# An antibody Fv against a Bacteroidota short chain dehydrogenase

The target was a short chain dehydrogenase from Bacteroidota, possibly just one domain of the protein.

Target sequence: MKKTIFITGASTGMGKATAIFFQQKGWNVIPTMRNPDKETDLSQLENVILLPLDVTDPGMIKSAVTKAISIHSVDVVFNNAG

Starting Fv: VH: QVQLQESGPGLVKPSETLSLTCTVSGFSVSGHRLHWVRQAPGKGLEWLGVILLLGVTVYNTPFTSRLTISVDTSKNQFSLKLSSVTAADTAVYYCARADYGGIAHWGQGTLVTVSS VL: EIVLTQSPDFQSVTPKEKVTITCRASQSVLSELHWYQQKPDQSPKLLIKHASTLMSGIPSRFSGSGSGTDFTLTINSLEAEDAATYYCQQDFMPPLTFGQGTKLEIK

The two are predicted to dock like this:
Amino acid sequence: MKKTIFITGASTGMGKATAIFFQQKGWNVIPTMRNPDKETDLSQLENVILLPLDVTDPGMIKSAVTKAISIHSVDVVFNNAG
Amino acid sequence: QVQLQESGPGLVKPSETLSLTCTVSGFSVSGHRLHWVRQAPGKGLEWLGVILLLGVTVYNTPFTSRLTISVDTSKNQFSLKLSSVTAADTAVYYCARADYGGIAHWGQGTLVTVSS
Amino acid sequence: EIVLTQSPDFQSVTPKEKVTITCRASQSVLSELHWYQQKPDQSPKLLIKHASTLMSGIPSRFSGSGSGTDFTLTINSLEAEDAATYYCQQDFMPPLTFGQGTKLEIK
């Protein structure tokens, strides 16, 4: 079964690099960021599903986690944003 | 068939920039995880960094300020530049390609000696 | 950084005997652990990927096992050409790291 990683703060820097690294290893990747509509590189990749997340907003945290679990069994959480 | 070959100067003076090129055949550089790994004489393997899809790079922590890995898609090559070298940078340098798991394809390696 | 510690550092072995090399990770790498063989003056050669998947062309006397933090490479009946240095390597999370190596020699 294909493994899944959930990543916070994935629009730039190490978060984005981690998303690409895992995607190229054949994982499902759920990168999260404040404004996923602005992300054009990651959205083109297979097995990548972007979700909006502002880590300072508890309601968005709950929504993002709930959505991620509904899509895949999440094997790894990479908490990069905080 | 997948092939990688390192080229560049074998001797570099201290404080200067070590510059190597990896020429590949049998695949395009633009779609793969491409690594540089080195091995000091009599020592183990040391991962330097990788260039990923979309040109994104990740470098090993000690090298983040000195290392640049880049791709030239028109020449089907990728390269390494390591600035401010010292004798500690004397090693065999390998270019390599990872498949889904592990680094399955390696160049033959090129010895670079840092000496006055 | 994930540190990989191999054991032993060096082993002198009689042909046909079973050899076991271990690799312990400082934190879980799931199954993202790979084994390489390197003979003198040669490039490393990937033997086993994802802890236990034998690469094409590698003799069946080689096998790998483990997950999480504890991994083993086994050579079931050592041949003379197996004299080499063996490395484990993780690509679970950057920075990628190698074990320090295990050198096997023939008695």

The site centred on a helix bearing M14, A17, T18, I20, F21, F22, Q24 and K25. Around it lay the loop residues K2, K3, G26, W27, D41 and L45, and V76 on a strand. Binder residues are marked HC for the heavy chain or LC for the light chain, and unmarked residues belong to the target. Numbering is sequential along each chain and follows no antibody scheme.

All structures and outcomes here were computed predictions, and none was tested experimentally. Each trial made substitutions in the best design so far, the template, and was compared with it.

## The light chain around K25

In trial 1, the binder was modified through LC D91→T + LC P94→V, and its predicted affinity for the target fell steeply. Both positions lay in CDR-L3, where LC D91 had made a backbone hydrogen bond with K25 and LC P94 had rested against F21. The variant could not be placed reliably, so its contacts were unknown. Removing a carboxylate near a lysine, or a proline that restrained the loop, could each have been costly, but the trial did not separate them.

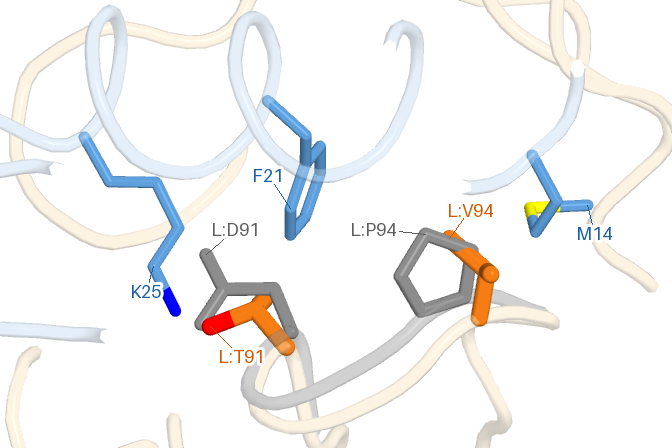
LC D91→T + LC P94→V laid onto the template's pose, with old side chains in gray, new ones in orange and target residues M14, F21 and K25 in blue. Throughout, dashed lines are the polar contacts of just the one model drawn; some don't hold up in repeat predictions, and the text doesn't count them.

Trial 2 assessed binding for LC E32→Y, and the variant was predicted to bind far less strongly than the template. In CDR-L1, LC E32 had formed a salt bridge with K25. With tyrosine there, no dependable binding arrangement emerged. A neutral ring cannot balance a lysine's charge, so the missing salt bridge was the likely cause, perhaps together with the added bulk.

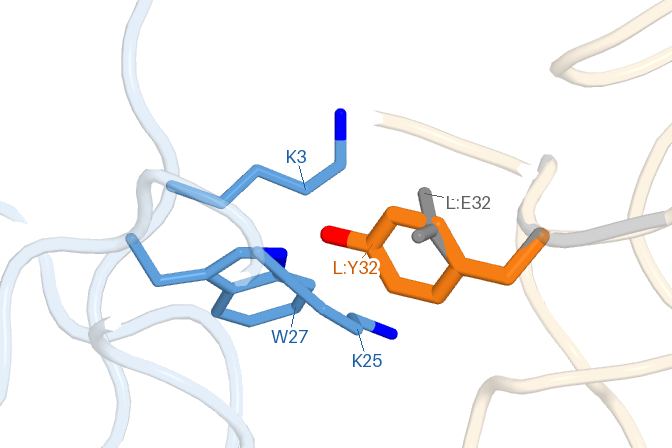
LC E32→Y laid onto the template's pose, beside target K3, K25 and W27.

## The helix face and the K3 edge

The thing to know about HC L52→N, in trial 3, was that it greatly weakened the modelled interaction. This CDR-H2 leucine had lain against I20 and F21, on the hydrophobic face of the helix, and the variant had no well-defined position on the target. Asparagine is close to leucine in size but needs hydrogen-bond partners, which those two side chains cannot supply. Polarity was therefore the more plausible problem.

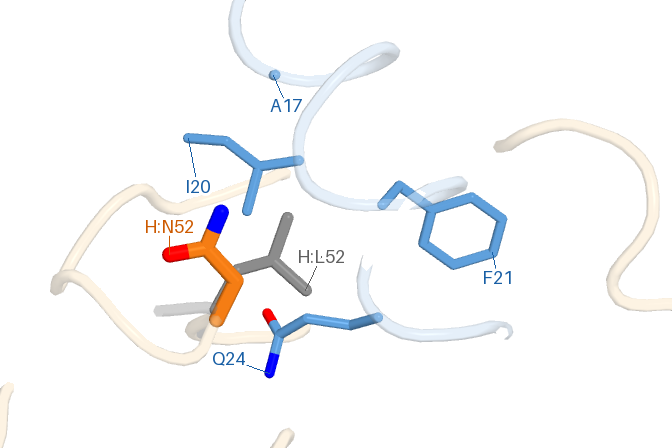
HC L52→N superimposed on the template's pose, with target A17, I20, F21 and Q24.

Once the binder acquired LC L30→E in trial 4, the complex was predicted to be less stable. The CDR-L1 leucine had only grazed K3, W27 and V76, whereas the glutamate made a salt bridge with K3. The contacts alone did not explain the loss. Possibly an ion pair at this edge could not repay the cost of drawing a carboxylate out of water. The starting design remained the template.

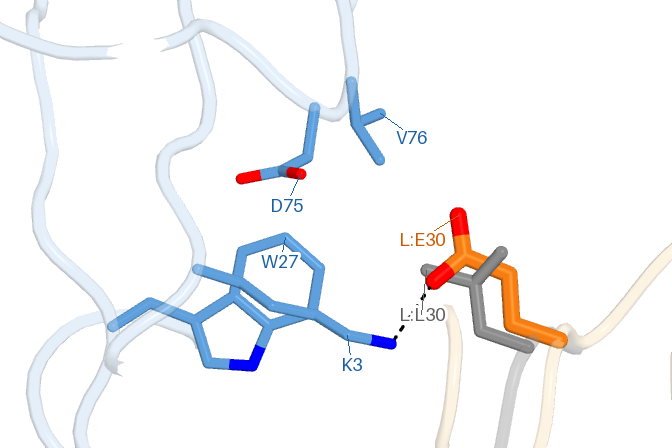
LC L30→E with target K3, W27, D75 and V76.

What happened to predicted binding with HC R33→I, in trial 5, was that it went up. The arginine, in CDR-H1, had packed against Q24 and K25, and isoleucine kept both partners. One reasonable reading was that it preserved the packing while removing a positive charge from beside K25. A branched side chain also has less freedom to lose on binding. This variant became the template.

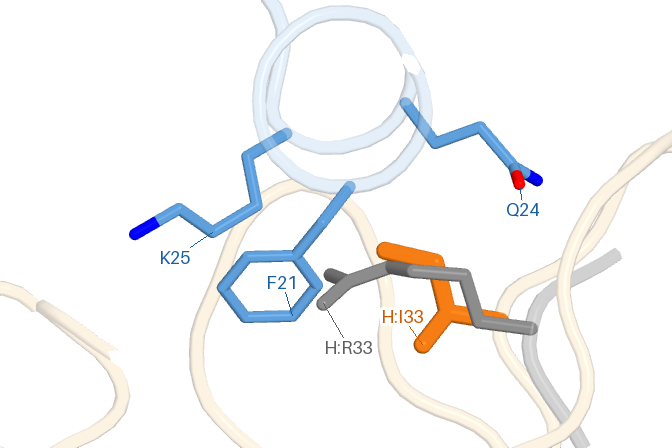
HC R33→I with target F21, Q24 and K25.

## CDR-H2 and CDR-L3 along the helix

For the trial 6 variant, HC L53→Q + HC Y100→D + LC P94→Y, computed affinity was much lower than the template's. HC L53 had packed against Q24 and made a backbone hydrogen bond with it, but glutamine merely brushed I20, Q23 and Q24. In CDR-H3, HC Y100 had leaned on K25, while aspartate hardly reached Q24 or K25 despite its complementary charge.

LC Y94 did extend the proline's contact with F21 to M14 and A17. However, the binder shifted, HC L52 came off F21, and LC M93 left F22 and F78. These losses apparently outweighed the local gain, though no single substitution could be blamed.

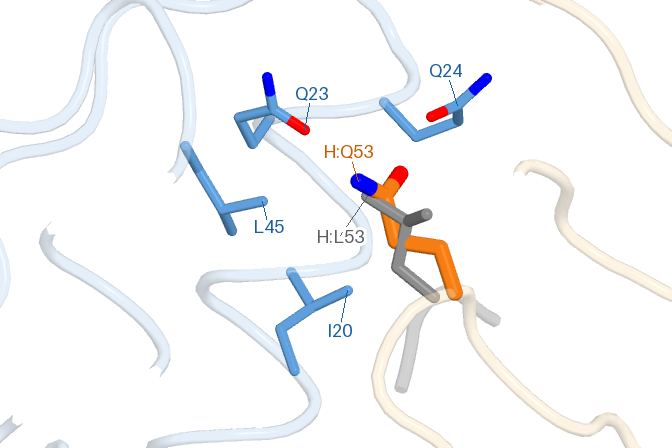
HC L53→Q with target I20, Q23, Q24 and L45.

Trial 7 changed the binder through LC M93→F, and its predicted affinity held roughly steady. The methionine had packed against F22 and F78, and phenylalanine kept both and added T18. Meanwhile, LC D91 lost a salt bridge that it made with K25 in this template. The gain and the loss may have cancelled, and the substitution was not carried forward.

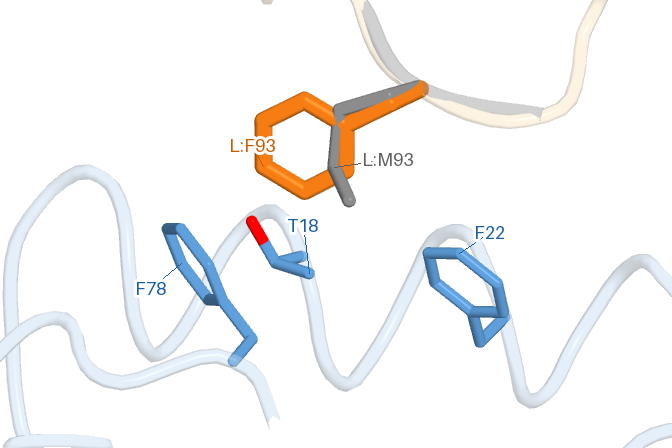
LC M93→F with target T18, F22 and F78.

When binding was assessed for HC I33→E + HC L52→D + HC L54→R in trial 8, the variant was expected to bind far more weakly than the template. HC I33 had contacted Q24 and K25, HC L52 had covered I20 and F21, and HC L54 had sat against D41. On paper, two of the new charges complemented K25 and D41, but no trustworthy complex resulted. Aspartate against the hydrophobic helix face was a natural suspect after trial 3, although its effect was not isolated.

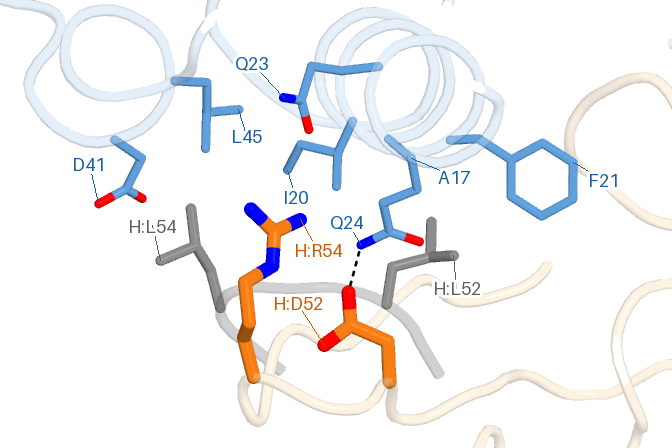
HC L52→D + HC L54→R with target residues including A17, I20, F21, D41 and L45.

## The lysine cluster and D41

The main point about LC D91→W, in trial 9, was that it severely weakened the predicted interaction. The aspartate had held K25 through both a backbone hydrogen bond and a salt bridge, and the tryptophan variant found no convincing placement. Since trial 7 had lost that salt bridge with little net effect, charge was perhaps only part of the explanation. The large indole may also have crowded K25.

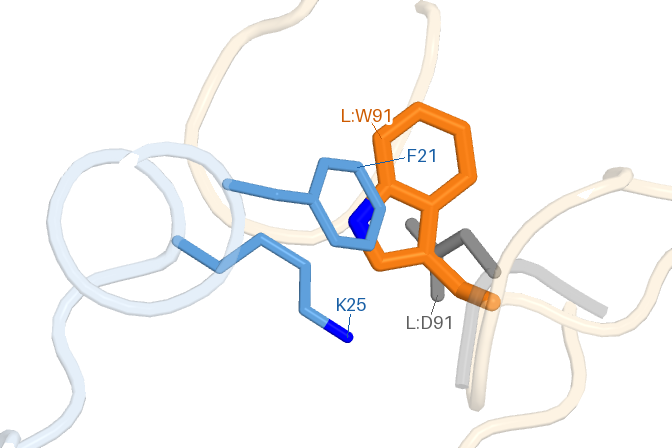
LC D91→W laid onto the template's pose, with target F21 and K25.

With HC L54→N + HC Y100→H + LC E32→L introduced in trial 10, the modelled complex was much less stable. In the template, HC L54 met D41 and HC Y100 met K25, while LC E32 formed salt bridges with both K3 and K25 and lay against W27. The variant's placement was too uncertain to read contacts from. Losing the glutamate echoed trial 2 and was the likeliest cause, though the heavy-chain substitutions could have contributed.

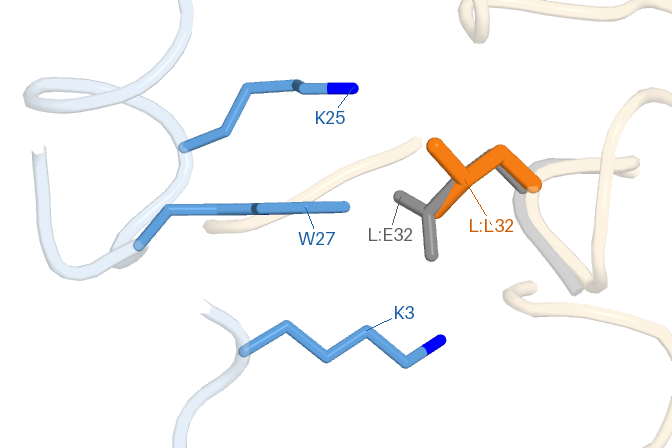
LC E32→L overlaid on the template's pose, with target K3, K25 and W27.

What happened with HC L54→K + HC Y100→R, in trial 11, was that predicted binding rose. HC K54 still packed against D41 and added a hydrogen bond to Q44. Lysine plausibly suited that acidic, polar patch better than leucine, although no salt bridge appeared. HC R100 kept the tyrosine's contact with K25 and also lay against G26.

There were apparent costs, since the arginine brought a like charge close to K2 and LC D91 lost its salt bridge with K25. The improvement could be credited only to the pair, and both substitutions joined HC I33 in the template.

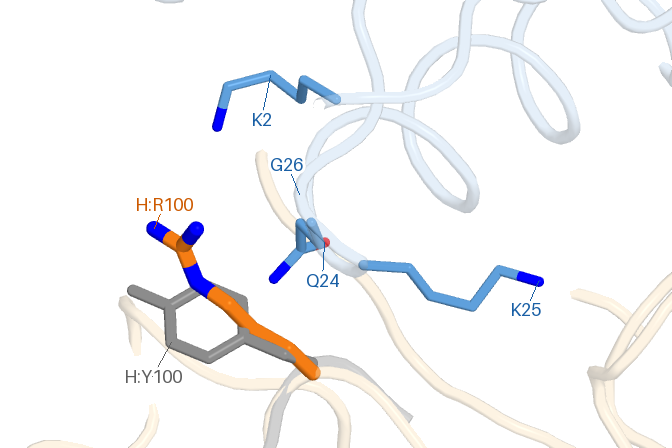
HC Y100→R with target K2, Q24, K25 and G26.

## The surface from M14 to K3

For LC S31→D + LC F92→L + LC P94→W, the trial 12 variant, computed affinity was higher than the template's. LC S31 had only skimmed K3, and aspartate turned that into a salt bridge. LC F92 had packed against F22 and V76 and made a backbone hydrogen bond with K25, whereas the smaller leucine settled against F22 and W27. LC W94 kept the proline's contact with F21, reached M14 and hydrogen-bonded to T18, as befits a broad ring carrying an NH donor.

The neighbours adjusted too. HC G31 gained a backbone hydrogen bond with Q24, HC I33 reached F21, and HC L53 moved its packing from Q24 to L45, while LC M93 lost F22 and F78. Wider coverage of the helix and the added ion pair may both have helped, but their shares were unknown. All three substitutions entered the template.

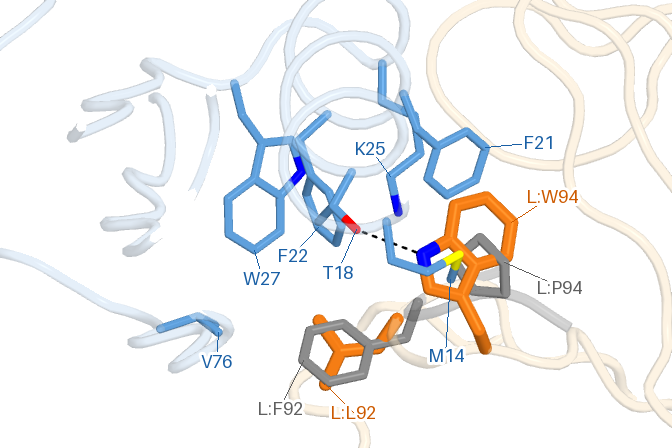
LC F92→L + LC P94→W with target M14, T18, F21, F22, K25, W27 and V76.

In trial 13, the binder was altered through HC V58→K + LC E32→Y, and its predicted affinity dropped sharply. HC V58, in CDR-H2, had packed against M14, and LC E32 had paired with K3 and K25 while resting on W27. No reliable arrangement was found for the variant. The tyrosine had already been damaging alone, and the nearby LC D31 evidently did not rescue this combination. A lysine beside the nonpolar M14 may have added to the penalty.

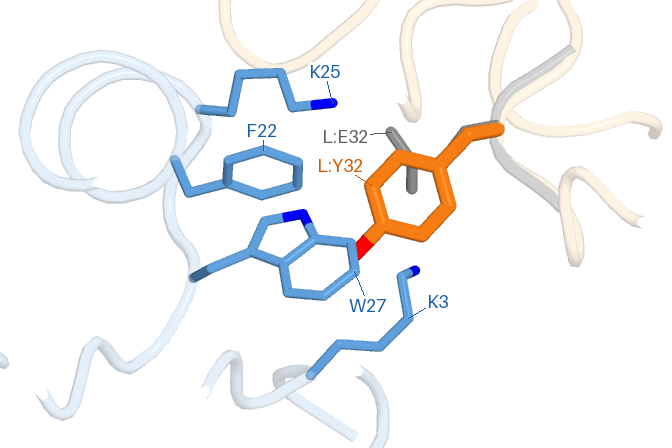
LC E32→Y laid onto the template's pose, with target K3, F22, K25 and W27.

## The heavy chain around Q24

Trial 14 examined binding for HC L53→F + HC R100→W, and the variant was predicted to bind much less tightly than the template. HC L53 had supplied a backbone hydrogen bond with Q24 and packing against L45, and HC R100 had lain along K25, near K2. Although tryptophan removed the like charge, the variant could not be positioned with any certainty. One or both aromatic rings may have been too bulky for the space.

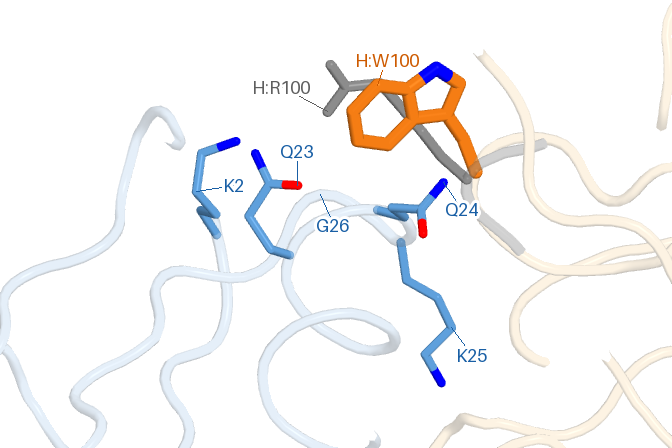
HC R100→W superimposed on the template's pose, with target K2, Q23, Q24, K25 and G26.

The thing to note about HC I33→R + HC R100→K + LC W94→P, in trial 15, was that it greatly weakened the computed interaction. HC R33 kept the isoleucine's contacts with F21 and Q24 and added K25. HC K100 packed against K25 and G26 without the arginine's close approach to K2. LC P94 retained F21 but gave up M14 and the hydrogen bond to T18.

Elsewhere, LC M93 regained F22 and F78, while HC V58 lost M14 and LC D91 stopped packing against K25. Uncovering M14 and returning a positive charge beside K25 were plausible causes, the latter consistent with trial 5, but neither was tested alone here.

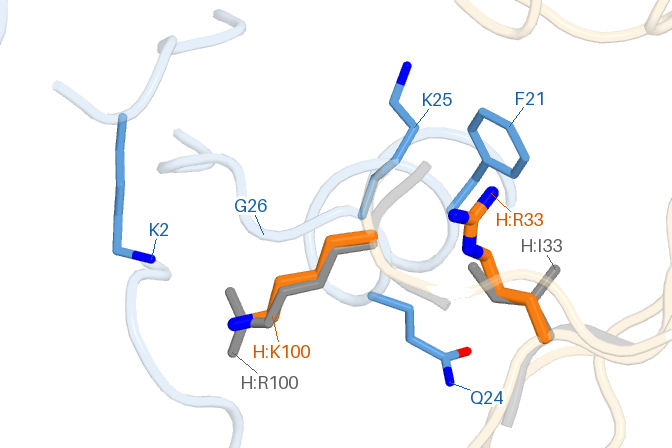
HC I33→R + HC R100→K with target K2, F21, Q24, K25 and G26.

When the binder took on HC I33→F + LC D31→Y in trial 16, the complex was predicted to be far less stable. HC F33 added I20 to the existing contacts with F21 and Q24, while LC Y31 reduced the K3 salt bridge to a glancing touch. The binder shifted, breaking the backbone hydrogen bonds of HC G31 and HC L53 with Q24 and separating HC L53 from L45. The larger ring on the heavy chain may have wedged those loops away, though the lost ion pair could also have mattered.

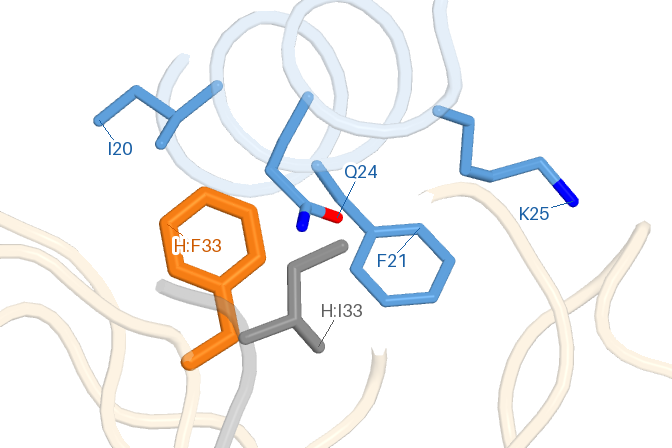
HC I33→F with target I20, F21, Q24 and K25.

## The interface as a whole

The best design was the trial 12 variant, predicted to bind far better than the starting Fv. It carried HC R33→I + HC L54→K + HC Y100→R + LC S31→D + LC F92→L + LC P94→W, and its interface was modelled with confidence.

Final Fv: VH: QVQLQESGPGLVKPSETLSLTCTVSGFSVSGHILHWVRQAPGKGLEWLGVILLKGVTVYNTPFTSRLTISVDTSKNQFSLKLSSVTAADTAVYYCARADRGGIAHWGQGTLVTVSS VL: EIVLTQSPDFQSVTPKEKVTITCRASQSVLDELHWYQQKPDQSPKLLIKHASTLMSGIPSRFSGSGSGTDFTLTINSLEAEDAATYYCQQDLMWPLTFGQGTKLEIK

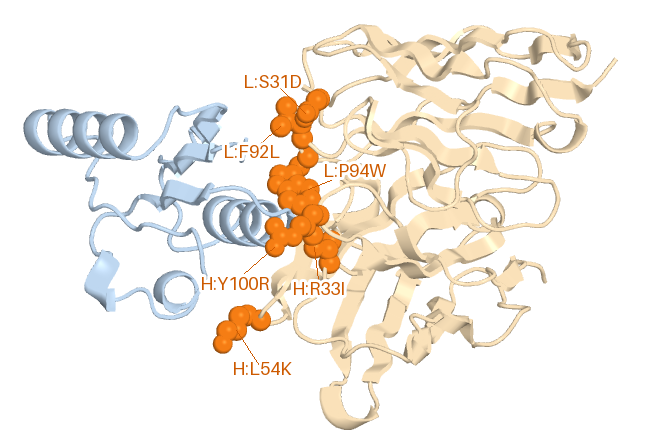
The whole final complex, with the target in pale blue, the binder in pale orange and side chains that differ from the start as orange spheres.

The predictions favored acidic light-chain residues facing the target's lysines. LC E32 paired with K3 and K25, LC D91 paired with K25, and a large aromatic replacement at either was very costly. LC D31 added a salt bridge to K3 within a favorable combination, but glutamate at LC position 30 was disfavored despite reaching the same lysine.

Along the helix, they favored moderately sized nonpolar side chains, with the clearest evidence for HC I33 and HC L52. HC V56, HC V58, LC L92 and LC L96 completed that surface, and the larger LC W94 spanned M14, T18 and F21. HC G31 and HC L53 held Q24 through backbone hydrogen bonds. At the margins, the long basic side chains of HC K54 and HC R100 were favored as a pair, and LC position 93 accepted methionine or phenylalanine.

The predictions argued against polar residues at HC position 52, arginine at HC position 33, giving up the acids around K25, and combinations that gained local packing while pulling the heavy chain away from Q24.